Student: How does an antibody grip a surface where carboxylates sit among small hydrophobic patches, without burying a charge unpaired? The target is the biotin carboxyl carrier protein of acetyl-CoA carboxylase.

Target sequence: MPRHEVVSPIPGVFYRRPDPDSPAFAEDGSTVTDDQTVGLVEVMKSFHQIQAGASGTLVEFLVGDEDEVDAGQPVAVVEIG

Starting antibody Fv: VH: QVQLQQSDAELVKPGASVKISCKASGYTFTSRYMHWAKQKPEQGLEWIGYILPKKDYIKYNEKFKGKATLTADKSSSTAYMQLNSLTSEDSAVYFCKRGFNGHWGQGTTLTVSS VL: DIQMTQSPASLSVSVGETVTITCRASENIGNFFAWYQQKQGKSPQLLVYAASILADGVPSRFSGSGSGTQYSLKINSLQSEDFGSYYCQHNYPTTFTFGGGTRLEIK

Backbone model:
């Protein structure tokens, strides 16, 4: 089955939710669309939305809230359709 | 402060296996990707694969599937790469590297000789 | 697999000159692109990531540019410590391919 790695385009601090009191953008095992936000990366107090980039099943997140990520780093896996 | 300390050079015979280690310090070992790369003398670099120890998430360059096996020991903060069925084409310097834009180990020279 | 074609293979230049090294990707790789420097007998060191962002501690005489399939590393006013090998790399997570390298030698 084809797999798509969701990557961070920039280095920064990763978050699964828009703020500490909100639910996650997406849960492991949920269906996602290619333009759906699944996380955020914070750089210099600015946030960049991370979209799924493919439609299918979000199998798992590889990182959690407040984890540091590098540019090009996989943060989640989507199994395409 | 970040240090990646690789095991010593190896001289081995064709057909054997070898296990190269990369001991990490100065950061949270389990939360960062560890990459491996191969460099033959006077040649370019080839990416072998990576492992994320926290998730045991592993990806290989297709060229190295079956040749290389990546593992990690979280308790000792050490990543390993095993190379199987060695031939002279496996003679190279092998590097570990933390993350996509991180530090490199000093390299481990592998010589495969009859 | 994405192929990275790097040119030139070698350059012989003098201190103080400006050099440009180029790299072509076989597919659009956006900003998933980096430059490395490797001095003889040493491990590679990151120079540029995300195509144009200088790594910490890299002198401002280095600059990266490009997008899509065409990328360049420029070194203004070459210094004696800049001699060595240079490699481009795409860092898209499915495959990671290095260019063939450019050996920069003193004339």
């Amino acid at each position: 089955m084809p797999r798509h790695e969701v990557v961070s385009p920039i280095p920064g601090v990763f978050y699964r939710r828009p703020d500490p009191d909100s639910p996650a953008f997406a849960e492991d095992g949920s269906t996602v669309t290619d333009d759906q936000t699944v996380g955020l990366v914070e750089v210099m107090k600015s946030f960049h939305q991370i979209q799924a980039g493919a439609s299918g099943t979000l199998v798992e997140f590889l990182v959690g809230d407040e984890d540091e990520v590098d540019a090009g780093q996989p943060v989640a896996v989507v199994e395409i359709g | 402060q970040v240090q990646l300390q690789q095991s010593d050079a190896e001289l081995v015979k064709p057909g054997a296996s070898v296990k190269i280690s990369c001991k990490a310090s100065g950061y949270t070992f389990t939360s960062r990707y560890m990459h491996w790369a191969k460099q033959k003398p006077e040649q370019g670099l080839e990416w072998i694969g990576y492992i994320l120890p926290k998730k045991d998430y592993i990806k290989y360059n297709e060229k190295f599937k079956g040749k290389a096996t990546l593992t990690a020991d979280k308790s000792s903060s050490t990543a390993y790469m095993q190379l199987n069925s060695l031939t002279s084409e496996d003679s190279a310097v092998y590097f570990c590297k933390r993350g996509f834009n991180g530090h490199w180990g000093q390299g481990t020279t592998l010589t495969v000789s009859s | 697999d994405i192929q990275m074609t790097q040119s030139p293979a070698s350059l012989s230049v003098s201190v103080g000159e400006t050099v440009t090294i180029t790299c072509r990707a076989s597919e659009n790789i956006g900003n998933f692109f980096a430059w490395y420097q490797q001095k003889q007998g040493k491990s590679p060191q990151l120079l540029v990531y995300a195509a144009s962002i200088l790594a910490d501690g890299v002198p401002s005489r280095f600059s990266g540019s490009g997008s899509g399939t065409q990328y360049s590393l420029k070194i203004n006013s070459l210094q004696s410590e800049d001699f060595g090998s240079y490699y481009c790399q795409h860092n898209y997570p499915t495959t990671f391919t290095f260019g063939g390298g450019t050996r920069l030698e003193i004339k």

Tutor: It has to suit both kinds of chemistry at once. The structures and binding effects we discuss are computed predictions, not measurements. H: and L: mark the antibody's heavy and light chains, each numbered sequentially, and unprefixed residues belong to the target. Each variant is compared with the parent sequence, the best design up to that point.

Student: What comes of swapping H:arginine 32 to lysine and H:tyrosine 33 to phenylalanine?

Tutor: The pair is predicted to be beneficial and enters the parent sequence. In CDR-H1, H:Arg32 forms salt bridges with Glu68 and Asp70, whereas lysine only grazes Glu68. H:Phe33 keeps the tyrosine's packing on Gln73 and Pro74 but loses its hydrogen bond to the Pro74 backbone. These losses don't explain the gain, and neither swap can be credited alone.

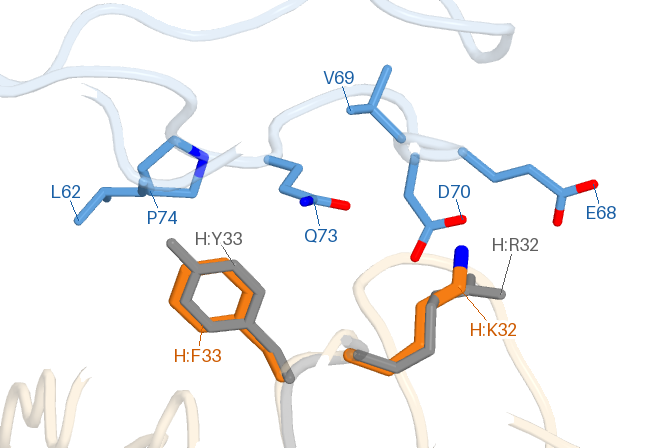
H:Arg32 to Lys and H:Tyr33 to Phe near Glu68, Asp70, Gln73 and Pro74, with old side chains gray, new ones orange and target residues blue. Here and below, any dashes link polar atoms that lie close in one sampled model; a bond that most other predictions lack is treated as absent in the text.

Student: And H:serine 31 to lysine with L:phenylalanine 32 to tyrosine?

Tutor: The modelled interaction gets stronger, so both carry forward. H:Ser31 has no steady contact, while the longer, positive lysine forms a salt bridge with Asp67. In CDR-L1, L:Tyr32 lies against Val7, Pro9 and Gly72, just as phenylalanine does. The new charge pair is a plausible cause, though it isn't isolated.

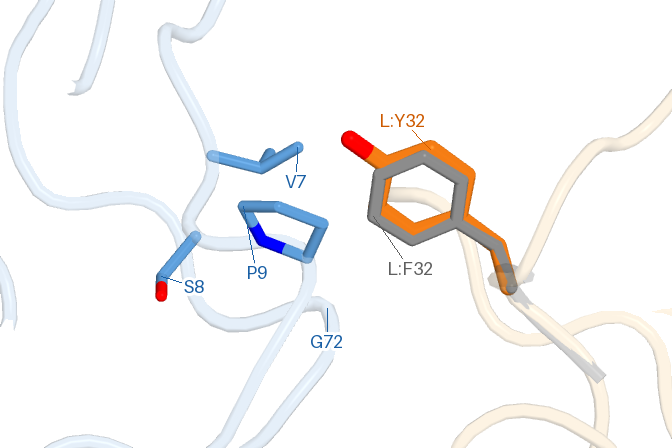
L:Phe32 to Tyr beside Val7, Ser8, Pro9 and Gly72.

Student: In CDR-H3, what about H:glycine 99 to aspartate with H:phenylalanine 100 to isoleucine?

Tutor: That is predicted to be severely damaging. Where glycine only brushes Asp70, aspartate presses like charge against it. H:Phe100 covers Asp70, Gly72, Gln73 and Pro74 and makes a backbone hydrogen bond to Asp70; isoleucine here touches only Ala71 and Gly72. Repulsion and lost coverage probably both contribute, despite some new contacts elsewhere.

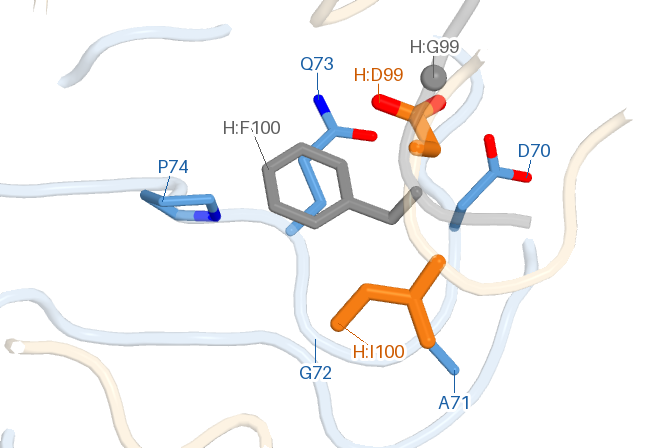
H:Gly99 to Asp and H:Phe100 to Ile beside the target's Asp70 to Pro74 stretch.

Student: How does L:tyrosine 92 to glutamate fare?

Tutor: The modelled interaction gets weaker. This CDR-L3 tyrosine rests on Val7, and glutamate finds no lasting partner. A carboxylate is probably a poor substitute for a ring against valine's methyl groups.

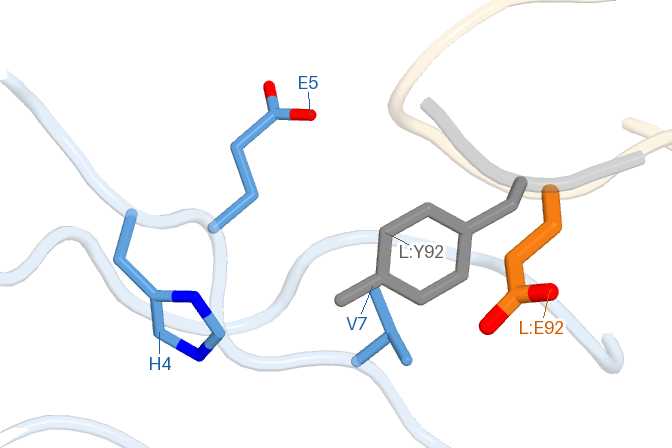
L:Tyr92 to Glu near His4, Glu5 and Val7.

Student: Take H:leucine 52 to glutamate with L:proline 93 to phenylalanine.

Tutor: The variant is predicted to be highly deleterious. In the parent sequence, H:Leu52 of CDR-H2 meets Leu62, and L:Pro93 sits against Val7 and Pro74. The variant has no reliable binding pose, so its contacts are unknown. Charge beside a leucine, or a bulky ring in proline's place, could be responsible.

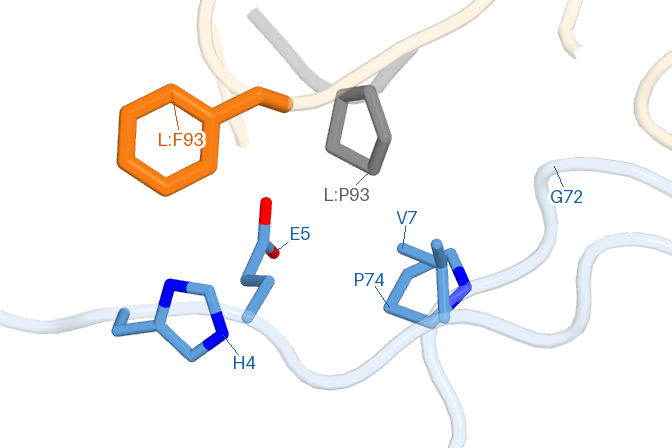
L:Pro93 to Phe, overlaid on the parent's pose, near Glu5, Val7, Gly72 and Pro74.

Student: What does H:tyrosine 50 to glutamine do?

Tutor: The modelled interaction gets much weaker. This CDR-H2 tyrosine hydrogen-bonds to Glu5, while glutamine hardly reaches Glu5 or Pro74. H:Tyr57 also stops packing on Glu5. Glutamine can donate hydrogen bonds, but seems to lack the reach and rigidity needed here.

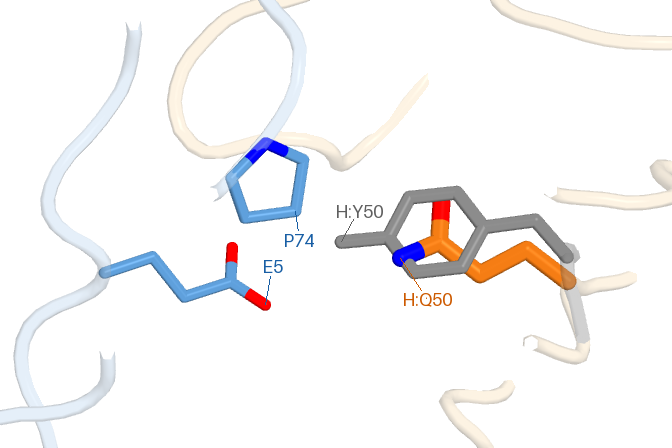
H:Tyr50 to Gln near Glu5 and Pro74.

Student: And L:proline 93 to serine with L:threonine 95 to proline?

Tutor: Together they are predicted to be neutral, and the parent sequence stands. Serine gives up proline's packing on Val7 and Pro74, and L:Tyr92 leaves Val7. Neither residue at L:95 holds a target contact. Elsewhere, H:Lys59 settles against Glu5, and L:Asn91 replaces H:Asn101 in hydrogen-bonding to the Ala71 backbone. Gains and losses may cancel.

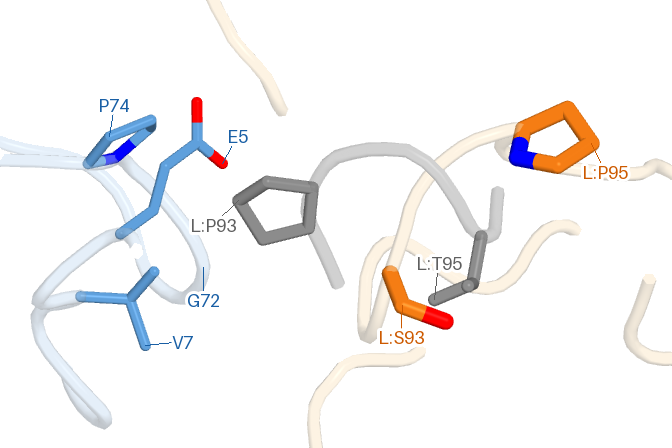
L:Pro93 to Ser and L:Thr95 to Pro, shown with Glu5, Val7, Gly72 and Pro74.

Student: What about H:phenylalanine 33 to proline?

Tutor: It is predicted to be very damaging, and no dependable pose emerges. Phenylalanine, like the original tyrosine, lays a ring on Gln73 and Pro74. Proline probably cannot span that distance and may distort the backbone too.

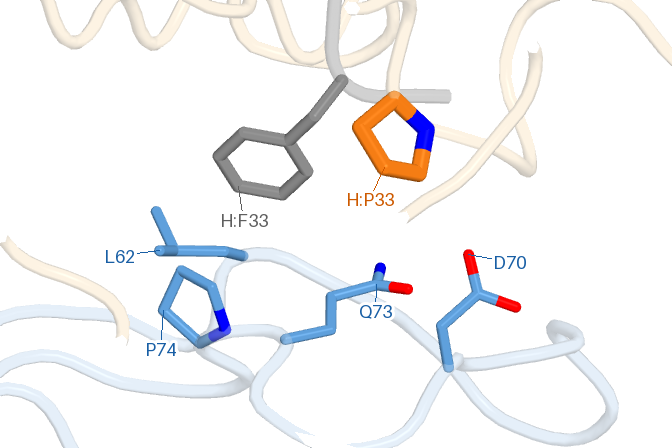
H:Phe33 to Pro near Leu62, Asp70, Gln73 and Pro74.

Student: Suppose we combine H:lysine 31 to tryptophan with H:phenylalanine 100 to proline.

Tutor: The modelled interaction gets far weaker, with the antibody's placement left uncertain. Tryptophan cannot form lysine's salt bridge to Asp67. Proline lacks both a backbone NH and the broad ring that covers the Asp70 to Pro74 stretch. Either change could be to blame.

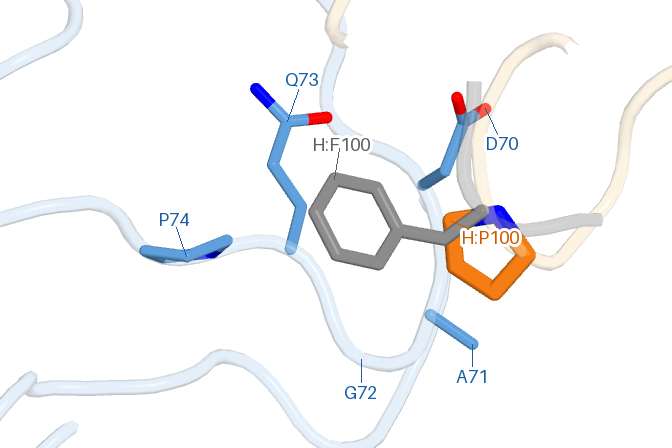
H:Phe100 to Pro beside Asp70, Ala71, Gly72, Gln73 and Pro74.

Student: And L:threonine 95 to proline by itself?

Tutor: That swap is predicted to be advantageous and joins the parent sequence. The position still has no steady target contact, but H:Lys59 gains packing on Glu5 and L:Tyr32 on Ala71, while H:Asn101 loses its bond to the Ala71 backbone. Proline may act indirectly by shaping CDR-L3. The comparison also suggests that serine at L:93 cancelled this benefit earlier.

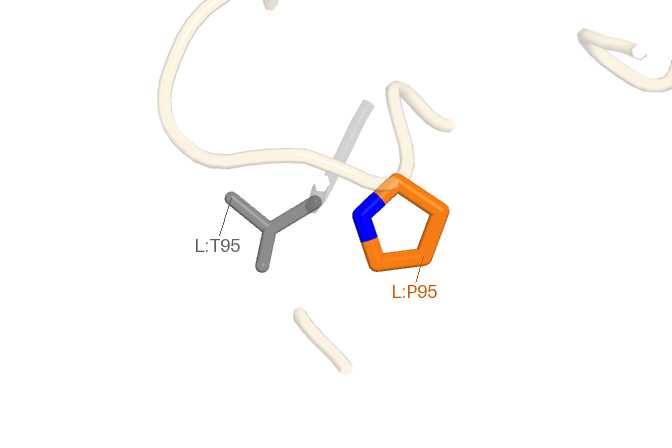
L:Thr95 to Pro, with no target residue close enough to draw.

Student: How about L:glycine 30 to serine?

Tutor: It is predicted to be tolerated, without a gain worth keeping. Neither residue engages the target steadily, so this spot in CDR-L1 seems to have room for a small side chain.

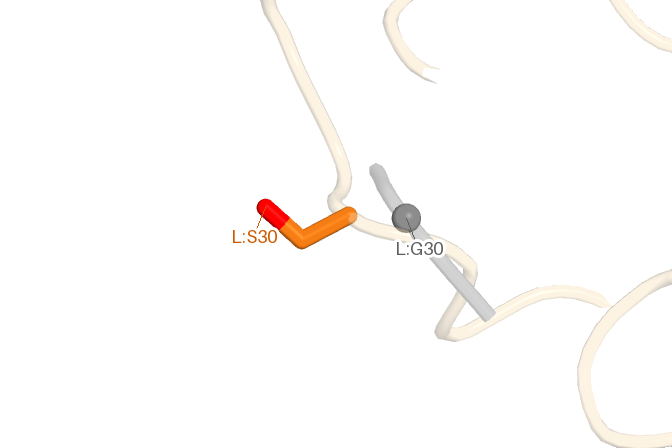
L:Gly30 to Ser, with no target residue near enough to show.

Student: What follows from H:asparagine 101 to glutamine with L:phenylalanine 96 to tyrosine?

Tutor: The pair is predicted to be neutral and isn't adopted. H:Asn101 only skims Asp70 and Ala71, whereas the longer glutamine leans on Asp70 and hydrogen-bonds to the Ala71 backbone. L:Tyr96 just reaches Gly72, where phenylalanine has no stable contact. Added contacts need not improve a prediction.

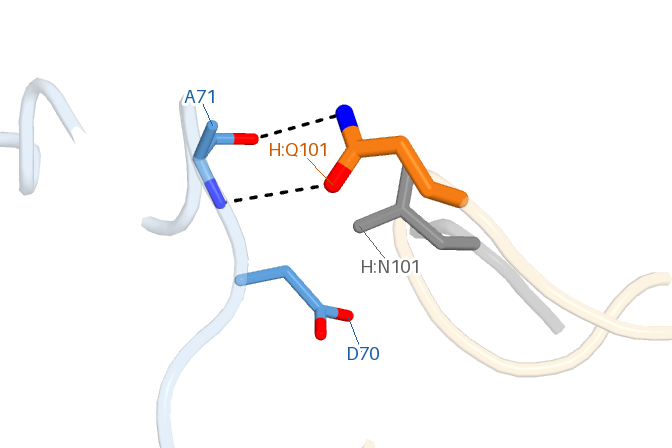
H:Asn101 to Gln beside Asp70 and Ala71.

Student: And H:leucine 52 to lysine with L:tyrosine 32 to phenylalanine?

Tutor: This combination is predicted to be strongly deleterious. Lysine trades leucine's packing on Leu62 for a hydrogen bond to that residue's backbone. L:Phe32 keeps tyrosine's contacts with Val7, Pro9, Ala71 and Gly72. Lost hydrophobic packing is the likelier cause, consistent with the H:Glu52 variant, though the missing hydroxyl may matter too.

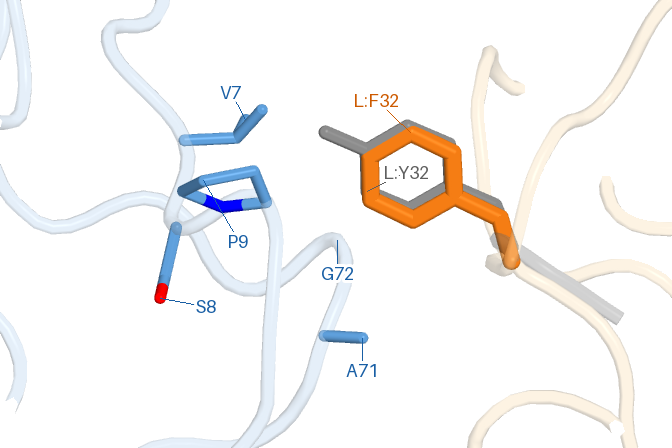
L:Tyr32 to Phe beside Val7, Ser8, Pro9, Ala71 and Gly72.

Student: What does H:lysine 32 to histidine do?

Tutor: The modelled interaction gets weaker. Lysine's faint contact with Glu68 disappears, which explains little by itself. Histidine is shorter and mostly uncharged, so longer-range attraction to the acidic surface may be lost.

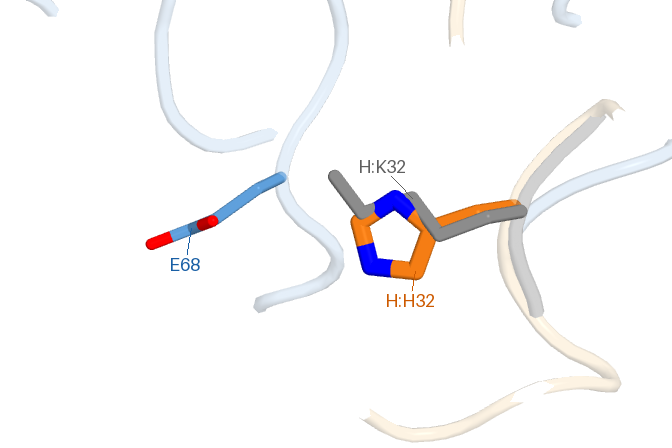
H:Lys32 to His near Glu68.

Student: And H:tyrosine 50 to arginine?

Tutor: It is predicted to be severely damaging, leaving no trustworthy pose. Arginine could in principle pair with Glu5, tyrosine's hydrogen-bond partner, but the site apparently depends on shape more than on opposite charge.

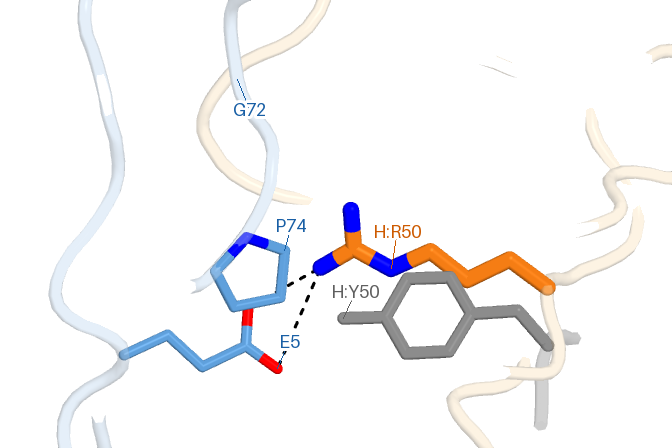
H:Tyr50 to Arg near Glu5, Gly72 and Pro74.

Student: What about H:tyrosine 50 to leucine with H:phenylalanine 100 to isoleucine?

Tutor: The modelled interaction gets much weaker. Leucine has no hydroxyl for Glu5 and makes no steady contact. Isoleucine here keeps the backbone bond to Asp70 and the packing on Asp70, Gly72 and Gln73, but misses Pro74. H:Lys55 also slips off Leu62. The swaps can't be separated, though the other H:50 variants suggest that losing tyrosine could suffice.

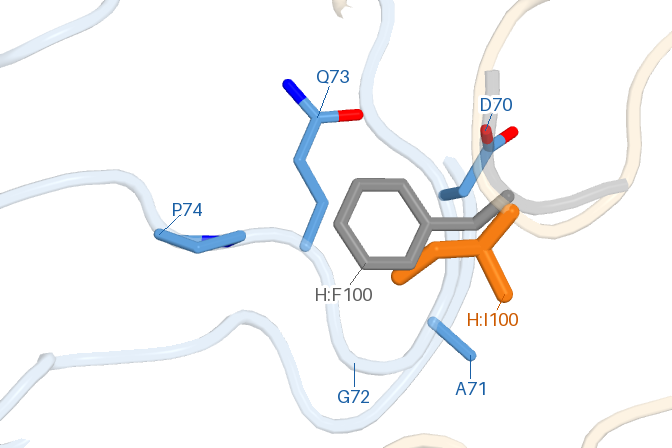
H:Phe100 to Ile beside Asp70, Gly72, Gln73 and Pro74.

Student: And H:lysine 55 to tryptophan?

Tutor: That is predicted to be deleterious. This CDR-H2 lysine does two jobs, pairing its charge with Glu60 and laying its hydrocarbon chain on Leu62. Tryptophan manages only the packing, and H:Leu52 loses its own contact with Leu62, perhaps crowded out.

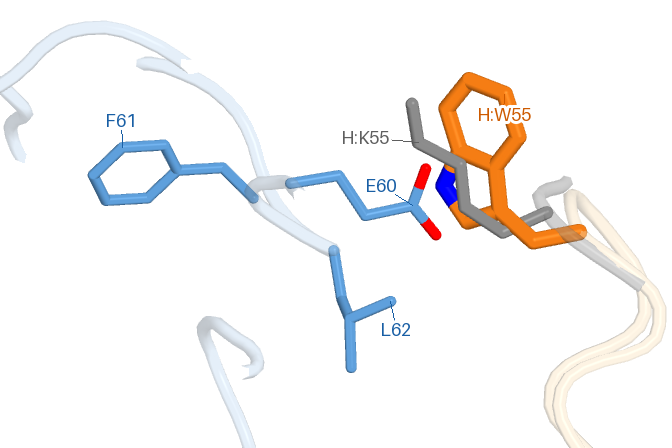
H:Lys55 to Trp near Glu60, Phe61 and Leu62.

Student: Which design comes out best overall?

Tutor: The one carrying H:Lys31, H:Lys32, H:Phe33, L:Tyr32 and L:Pro95. Its modelled interaction is much stronger than the starting antibody's, and its interface is confidently predicted.

Final sequence: VH: QVQLQQSDAELVKPGASVKISCKASGYTFTKKFMHWAKQKPEQGLEWIGYILPKKDYIKYNEKFKGKATLTADKSSSTAYMQLNSLTSEDSAVYFCKRGFNGHWGQGTTLTVSS VL: DIQMTQSPASLSVSVGETVTITCRASENIGNYFAWYQQKQGKSPQLLVYAASILADGVPSRFSGSGSGTQYSLKINSLQSEDFGSYYCQHNYPTPFTFGGGTRLEIK

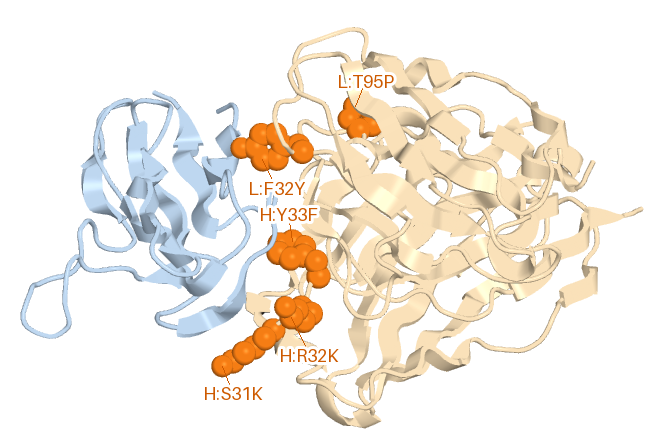
The final complex, with the target pale blue, the antibody pale orange and side chains that differ from the start as orange spheres.

Student: So what does this target want from a binder?

Tutor: The predictions favor lysines near its acids: H:Lys31 at Asp67, H:Lys55 at Glu60, H:Lys59 at Glu5 and H:Lys32 near Glu68. Glu5 also takes hydrogen bonds from H:Tyr57 and H:Tyr50, and every variant replacing the latter is predicted to be much weaker.

For packing, they favor aromatic rings at H:33 and H:100 over Gln73 and Pro74, and at L:32 and L:92 against Val7. Leucine at H:52 suits Leu62 and proline suits L:93 and L:95, while L:Tyr49 covers Pro11. The evidence for H:31, H:52, H:100, L:32 and L:93 comes from paired swaps, so it is less certain.

The predictions disfavor a carboxylate beside Asp70, charged groups in place of hydrophobic packing, and proline in place of the heavy chain's contacting rings. Even on this acidic surface, positive charge appears useful only where the packing and the Glu5 hydrogen bonds survive.